A nanobody against a 4'-phosphopantetheinyl transferase domain-containing protein

The surface covered by the binder is built mainly from beta strands. It belongs to a 4'-phosphopantetheinyl transferase domain-containing protein from Eubacteriales, and the sequence shown may be one domain of it. Structures and mutational effects alike come from computer prediction, and none has been measured.

Target sequence: MTGIDVADVNRIERLLKYNPTFLDSLFCAEEKEYLALRGNNPETIAEFLSLKEAALKALDAREKSDGYSLVEVRVLPNGRHGLVLKGEFRDKKVSASIFHTENNAVAVAETAEN

Starting nanobody (VHH): QVQLVESGGGLVQAGGSLRLSCAASGSIGSINVMGWYRQAPGKQRELVAAITRRGATNYADSVKGRFTISRDNAKNTVYLQMNSLKPGDTAVYYCNLIKLDGDRTYDYWGQGTQVTVSS

Co-folded model of the target and the binder:
């Protein structure tokens, strides 16, 4: 299955300014640590968010209340993004690609077919 | 190296429908996303809808249920069916293609087509 998500960097920037606690609801401690090392810049946050959302869509899990805790983003040594799947998804395989426009992060995620 | 040609814009009464088309030519790559963005005067360009080659879609909340994106991979053409149009949908609509080539992303934009919804 394939999932896509588009995250608006300017919207993320506004959320950080007015309601920064949104990071706590979306990201685990390890993810937040990496984001903090990058200065919580809205571009990196948009990348992480779009990747998590695209993966949940590809897993057909966008309505799960704990979905964000089951998909974690990591940045690999080569700079590419990887996904760590947990809980009921720990044995699934999801690949993802990240694209950019001037103001958006665009993530596409794919599962192995049934 | 990628050219995008939009068509289908125009003037329509509120409640009406329009269908936008955008044909891509050139080297669009095997890994790409096509979509539509819009920009009203004095506002930032915003996503309307995006679609992958395999047909996965993403819609802005403001258009869900009213707009439908589709694509014809044989023609490298993306479509936006816009139903139940409102004056707030008035904007220039831009076709977008993004592709991944190696580790680099490239984005391309059409010249835009005006959509005007009168009350």
């Amino acid at each position: 299955m394939t999932g896509i998500d588009v995250a608006d960097v300017n919207r993320i920037e506004r959320l950080l300014k007015y309601n920064p606690t949104f990071l706590d609801s979306l990201f685990c401690a390890e993810e937040k640590e990496y984001l903090a090392l990058r200065g919580n810049n809205p571009e990196t946050i948009a990348e992480f968010l779009s990747l998590k959302e695209a993966a949940l869509k590809a897993l057909d899990a966008r309505e799960k209340s704990d979905g964000y805790s089951l998909v974690e983003v990591r940045v690999l040594p080569n700079g590419r993004h990887g996904l760590v799947l947990k809980g009921e998804f720990r044995d699934k395989k999801v690949s993802a690609s990240i694209f950019h426009t001037e103001n958006n992060a665009v993530a596409v995620a794919e599962t192995a077919e049934n | 190296q990628v050219q995008l040609v939009e068509s289908g814009g125009g003037l329509v009464q509120a409640g009406g429908s329009l269908r936008l088309s955008c044909a891509a030519s050139g080297s669009i790559g095997s890994i790409n996303v096509m979509g539509w963005y819009r920009q009203a005067p004095g506002k930032q360009r915003e996503l309307v809808a995006a679609i992958t080659r395999r047909g996965a879609t993403n819609y802005a909340d403001s258009v869900k249920g009213r707009f439908t994106i589709s694509r014809d991979n044989a023609k490298n053409t993306v479509y936006l069916q816009m139903n139940s149009l409102k004056p707030g949908d008035t904007a220039v609509y831009y076709c977008n293609l993004i592709k991944l080539d190696g580790d680099r992303t490239y984005d391309y934009w059409g010249q835009g087509t005006q959509v005007t919804v009168s009350s």

Residues are numbered sequentially along each chain, not by an antibody scheme. Every mutation is in the binder, and each step is made on and compared with the incumbent, the best design so far.

Step 1 is p.Arg54Glu, in CDR2. Expected effect on affinity: essentially none. Arg54 forms a salt bridge with target Glu110, whereas the glutamate only grazes target Thr2. Elsewhere, binder Asn58 gains packing against target Asp5 and Val6, while binder Val33 loses target Phe99. The bridge appears dispensable, or its loss is offset. The starting design remains the incumbent.

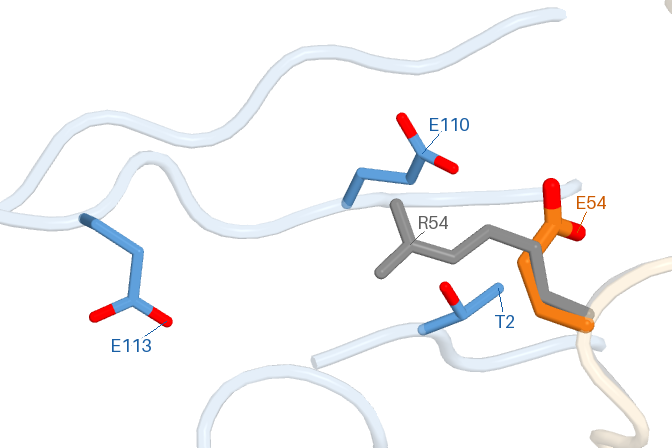
The p.Arg54Glu site with target Thr2, Glu110 and Glu113, showing the old side chain in gray, the new one in orange and target residues in blue. The close-ups each come from a single predicted structure, whose polar contacts are dashed; a bond that most other predictions lack is treated as absent in the text.

In step 2, the modeled complex suggests that p.Asp107Gln, in CDR3, loosens binding. Asp107 lightly touches target His100, Thr101 and Glu102. The glutamine finds no consistent partner, and the nanobody adopts a different pose. Such faint original contacts do not readily explain the loss. The mutation is dropped.

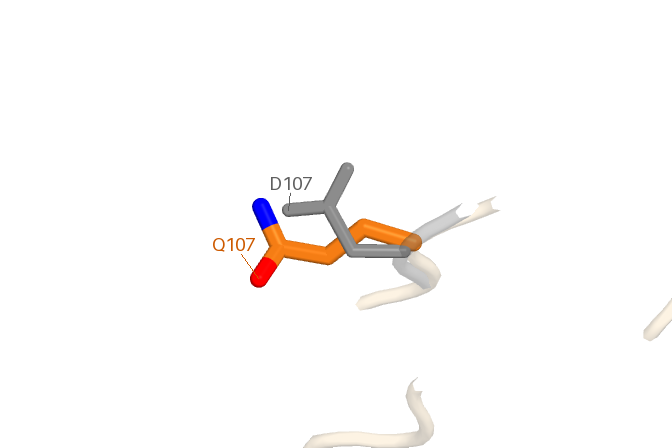
The p.Asp107Gln site, with the old binder superposed on the new pose and no target residue near enough to draw.

With p.Lys99Glu and p.Thr105Ile, both in CDR3, the step 3 binder is predicted to hold the target far less firmly. Beforehand, binder Lys99 brushes target Phe99 and Thr105 packs against it; afterward, no reliable complex is obtained. The charge reversal and the larger, nonpolar side chain cannot be judged separately here, and neither is kept.

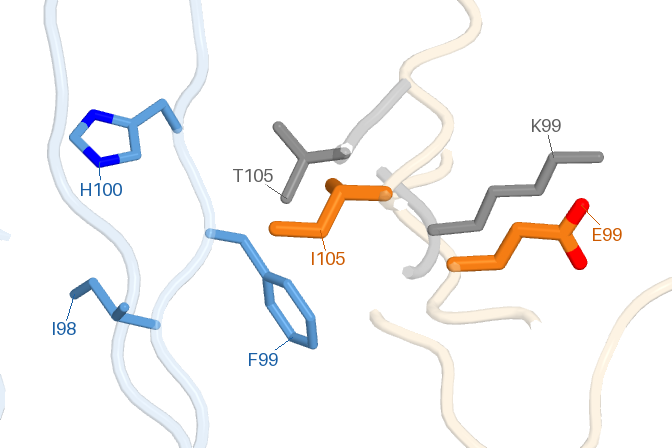
The p.Thr105Ile and p.Lys99Glu sites with target Ile98, Phe99 and His100.

Step 4 gives mutant p.Lys99Trp; predicted target binding is preserved. Like the lysine, the tryptophan only skims target Phe99, so its large ring adds no real packing. The salt bridge from binder Asp103 to target Arg80 disappears without evident cost. The incumbent stands.

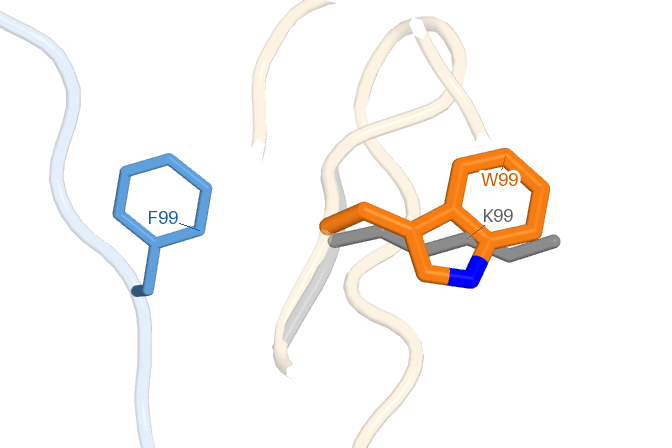
The p.Lys99Trp site with target Phe99.

As a result of p.Ile98Val in CDR3, computed affinity increases in step 5. Isoleucine packs against target Phe99 and Val106, while valine, one carbon smaller, keeps only Phe99. Binder Val33 takes up the contact with Val106, and binder Thr105 loses its packing on Phe99. The smaller residue may let the neighboring loops settle better against the hydrophobic strands. This variant becomes the incumbent.

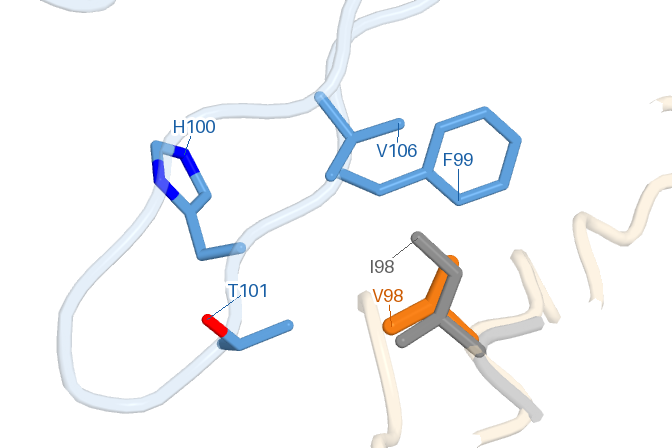
The p.Ile98Val site with target Phe99, His100, Thr101 and Val106.

Step 6 combines p.Ile31Val in CDR1 with p.Asn58Asp in CDR2, and the variant's predicted hold is firmer than the incumbent's. Residue 31 rests on target Phe99 either way. Asp58 retains the asparagine's packing on target Ile4 and its hydrogen bond to the backbone of target Val6. It also forms a salt bridge with target Lys57, although it lies near the like charge of target Asp5. The bridge is a plausible source of the gain, but neither mutation is tested alone. Both are carried forward.

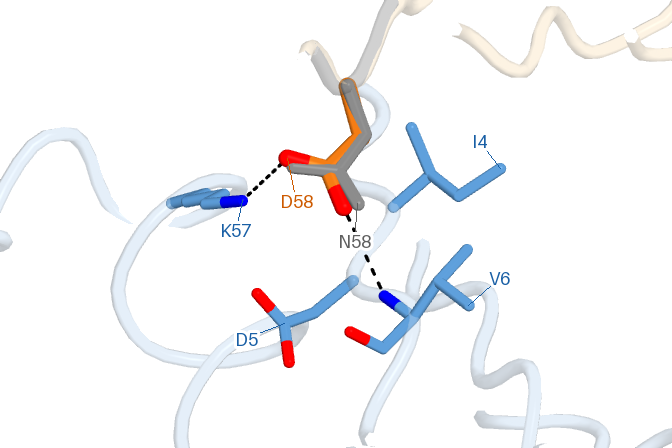
The p.Asn58Asp site with target Ile4, Asp5, Val6 and Lys57.

Step 7 pairs p.Ala50Trp and p.Thr57Trp in CDR2. Predicted effect on affinity: strongly detrimental. Ala50 sits at the edge of contact with target Ile4 and Val6, and Thr57 just reaches Ile4. With the tryptophans, the nanobody cannot be placed with confidence. There is probably too little room for one or both rings, and the pair is discarded.

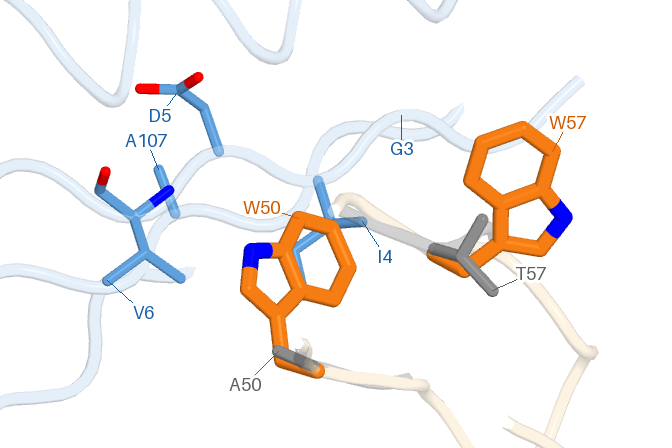
The p.Ala50Trp and p.Thr57Trp variant superposed on the earlier pose, with target Gly3, Ile4, Asp5, Val6 and Ala107.

In step 8, modeling suggests that p.Asp103Glu, in CDR3, leaves binding much as it is. The aspartate's salt bridge with target Arg80 gives way to a marginal contact from the longer glutamate, while binder Gln44 gains a hydrogen bond to target Arg14. As in step 4, this bridge seems to matter little. Asp103 is retained.

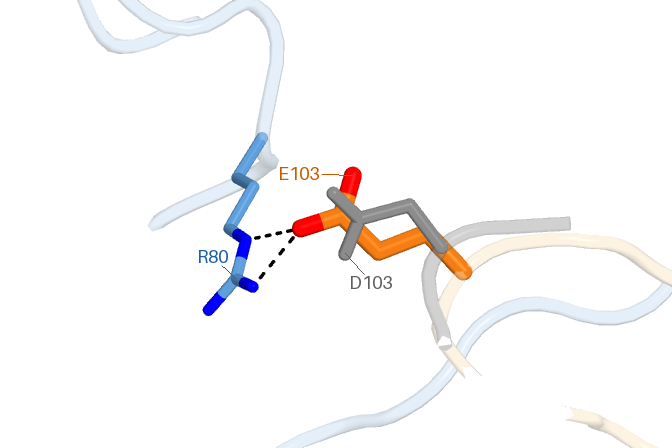
The p.Asp103Glu site with target Arg80.

With p.Thr105Leu, the step 9 binder is expected to grip the target much more weakly. In the incumbent, Thr105 packs against target Phe99 and His100; with leucine, no credible binding mode emerges. Leucine is bulkier and has no hydroxyl, which suggests that this spot needs a small or polar residue. The same may have contributed to step 3. The incumbent is unchanged.

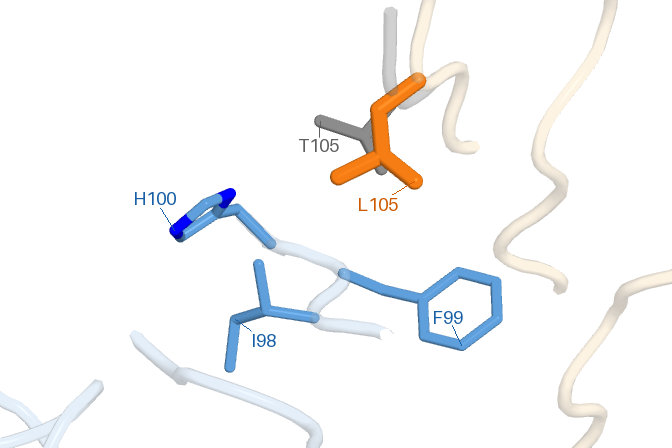
The p.Thr105Leu variant superposed on the earlier pose, with target Ile98, Phe99 and His100.

Step 10 gives the double revertant p.Asp58Asn and p.Val98Ile; modeled target binding is greatly diminished. Asn58 keeps the hydrogen bond to the target Val6 backbone and packs on target Ile4 and Val6, but the bridge to target Lys57 is gone. Ile98 reaches target Val106 again, and binder Thr105 loses target His100. The result supports Asp58 and Val98 as a pair without dividing the credit, and both stay.

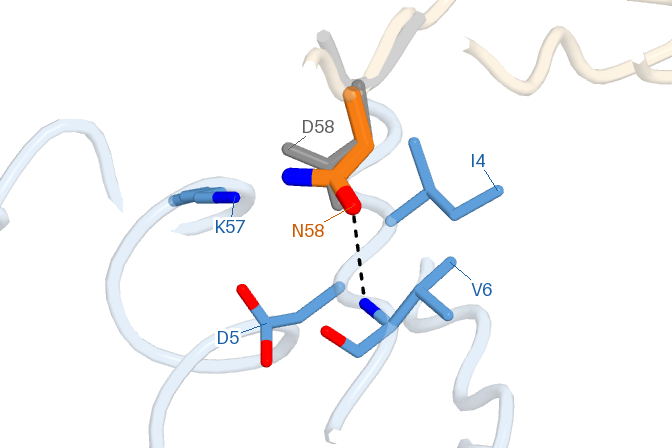
The p.Asp58Asn site with target Ile4, Asp5, Val6 and Lys57.

In step 11, p.Thr105Ser raises the predicted affinity. Threonine packs against target Phe99 and His100, whereas serine keeps the Phe99 contact and makes a hydrogen bond to the His100 backbone. Removing the methyl group probably lets the residue approach the strand in a better geometry, consistent with the poor showing of leucine. The serine variant becomes the incumbent.

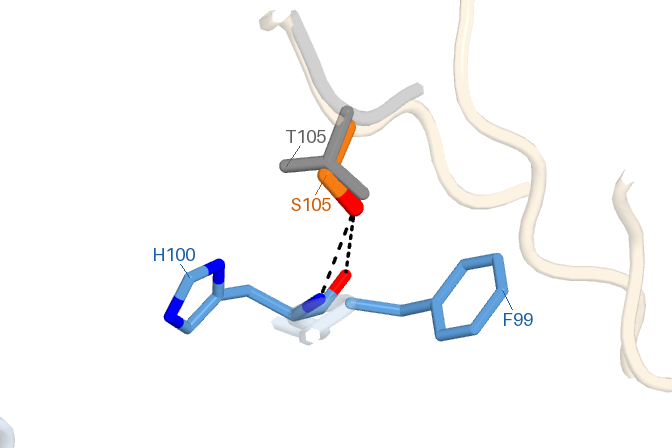
The p.Thr105Ser site with target Phe99 and His100.

Step 12 introduces p.Val31Ile and p.Thr52Asn, and against the incumbent the computed hold is far looser. Residue 31 still lies on target Phe99. In CDR2, Thr52 packs against target Ile4 and Val108, but asparagine only grazes these and target Thr2, and the pose shifts. A polar amide is likely a poor match for that aliphatic patch, though a contribution from Ile31 cannot be excluded. Neither mutation is kept.

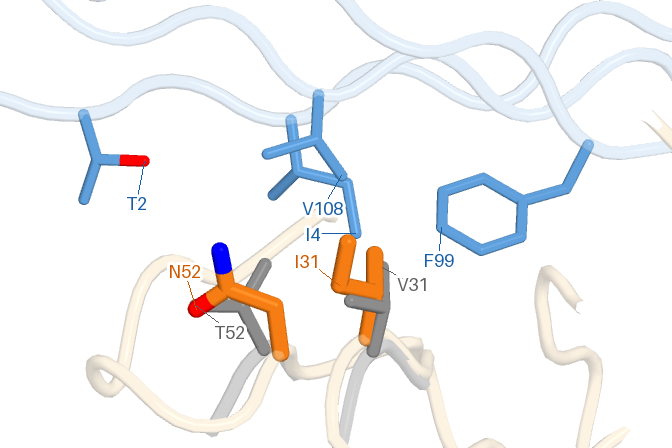
The p.Thr52Asn and p.Val31Ile sites with target Thr2, Ile4, Phe99 and Val108.

Step 13 joins p.Leu100Phe and p.Asp107Gln in CDR3. Modeled effect on affinity: severely detrimental. In the incumbent, Leu100 packs on target Phe99 and Asp107 on target Thr101, but the variant yields no dependable pose. Since the glutamine is already unfavorable in step 2, the loss cannot be assigned to the phenylalanine. Both are dropped.

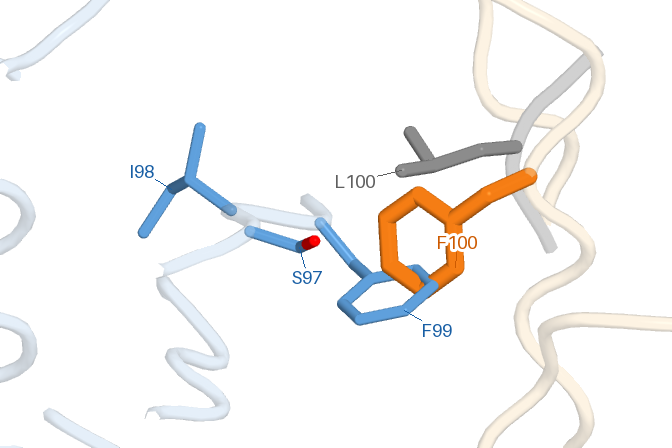
The p.Leu100Phe site superposed on the earlier pose, with target Ser97, Ile98 and Phe99.

In step 14, the prediction is that p.Ala56Ile, in CDR2, loosens binding sharply. The alanine methyl rests against target Thr2, and with isoleucine the placement of the nanobody becomes uncertain. This single mutation suggests that the loop lies too close to the strand to admit a larger, branched side chain. Ala56 stays.

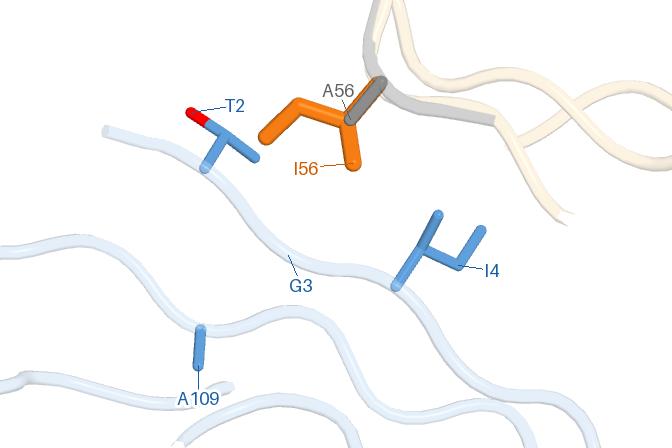
The p.Ala56Ile variant superposed on the earlier pose, with target Thr2, Gly3, Ile4 and Ala109.

With p.Ala50Ser and p.Ser105Gln, the step 15 binder is predicted to hold the target much less firmly. Ala50 lies lightly against target Ile4 and Val6, and Ser105 contacts target Phe99 and bonds to the His100 backbone. The variant has no trustworthy pose. Glutamine may be too long for position 105, but a hydroxyl beside the aliphatic target residues could also hurt. The pair is set aside.

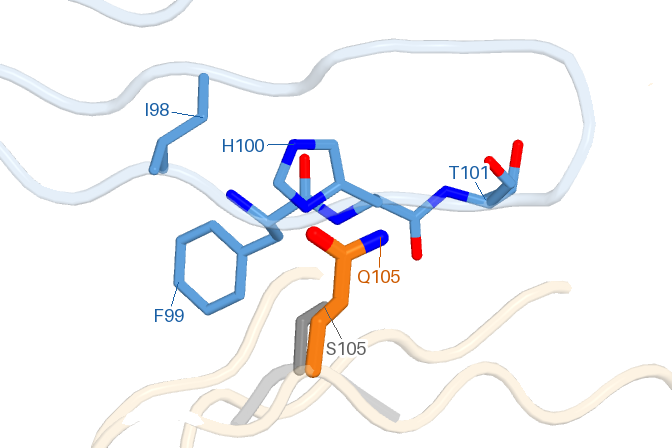
The p.Ser105Gln site superposed on the earlier pose, with target Ile98, Phe99, His100 and Thr101.

Step 16 gives mutant p.Asn96Met, at the base of CDR3; predicted target binding is diminished. Methionine packs against target Thr101, which asparagine scarcely reaches, and binder Val98 joins it there. Hydrogen bonds appear from binder Tyr37 to target Asn104 and from binder Asp107 to the target Glu102 backbone. However, framework Trp109 loses target Thr101 and framework Gln44 loses target Asn10. These losses may outweigh the new contacts. Asn96 is retained.

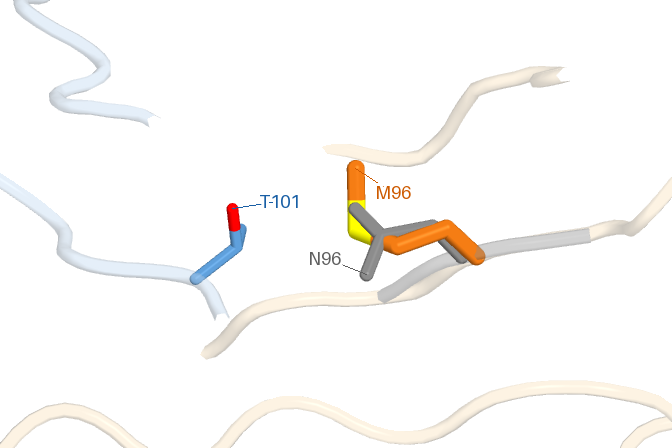
The p.Asn96Met site with target Thr101.

As a result of p.Asn96Thr and p.Leu100Asn, computed affinity falls steeply in step 17. Thr96 makes no lasting target contact. Asn100 still touches target Phe99 and adds a hydrogen bond to the target Ile98 backbone, but offers the ring a less hydrophobic partner. Binder Arg54, Val98 and Ser105 gain packing on target Glu110, Thr101 and His100, respectively. The Trp109 and Gln44 contacts are lost as in step 16, hinting that Asn96 helps seat the framework, though either mutation could be responsible. Neither is adopted.

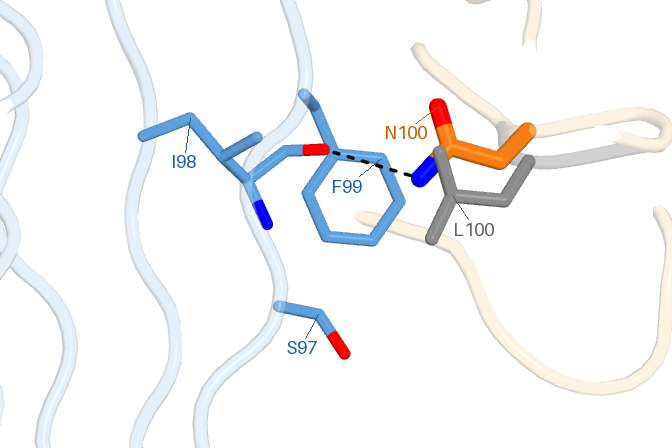
The p.Leu100Asn site with target Ser97, Ile98 and Phe99.

Judged against the incumbent, the p.Ala50Ile variant of step 18 has a looser predicted hold. Isoleucine packs against target Ile4, Val6 and Val106, going well beyond the alanine's light touch. In exchange, binder Val33 loses Ile4 and Val106, and binder Asp58 loses Ile4. The added bulk seems to displace neighbors that already cover this patch. Ala50 stays.

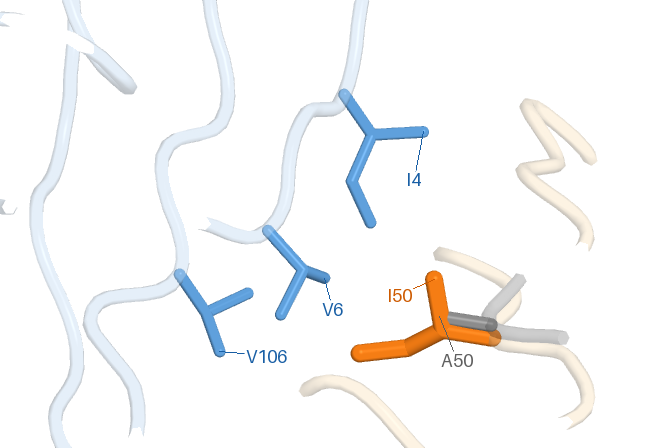
The p.Ala50Ile site with target Ile4, Val6 and Val106.

Step 19 is p.Thr57Asp. Expected effect on affinity: essentially none. Threonine and aspartate both merely brush target Ile4, so the position appears peripheral enough to accept a negative charge without profiting from it. The incumbent stands.

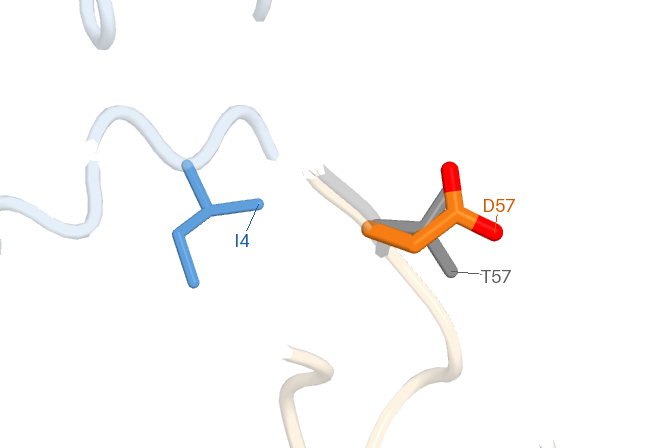
The p.Thr57Asp site with target Ile4.

The best design overall is that of step 11, carrying p.Ile31Val, p.Asn58Asp, p.Ile98Val and p.Thr105Ser. Its interface is modeled with confidence, and it is predicted to bind far better than the starting nanobody.

Final sequence: QVQLVESGGGLVQAGGSLRLSCAASGSIGSVNVMGWYRQAPGKQRELVAAITRRGATDYADSVKGRFTISRDNAKNTVYLQMNSLKPGDTAVYYCNLVKLDGDRSYDYWGQGTQVTVSS

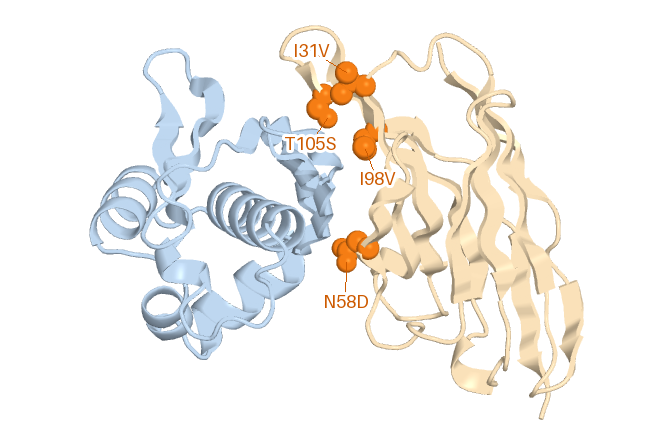
The whole final complex, with the target in pale blue, the binder in pale orange and side chains that differ from the start as orange spheres.

The predictions favor a binder that covers the target's hydrophobic strands with compact side chains. Target Phe99 is the hub, met by binder Val31, Val33, Val98, Leu100 and Ser105. Target Ile4, Val6, Val106 and Val108 form the adjoining patch, covered by binder Val33, Leu47 and Thr52. Among polar contacts, the predictions favor serine at 105, bonding to the target His100 backbone, and aspartate at 58, reaching target Lys57 and the Val6 backbone, although the aspartate is only assessed alongside other mutations. They also favor keeping binder Asn96 and Asp107, with framework Trp109 on target Thr101 and Gln44 against target Asn10 and Arg14.

The salt bridges to target Glu110 and Arg80 appear optional, and binder positions 54, 57, 99 and 103 each tolerate a substitution without predicted gain. The main things to avoid are added bulk at binder positions 50, 56 and 105 and, less certainly, polar amides at 52 and 100. On this surface, a new contact that displaces established ones tends to lower the predicted affinity.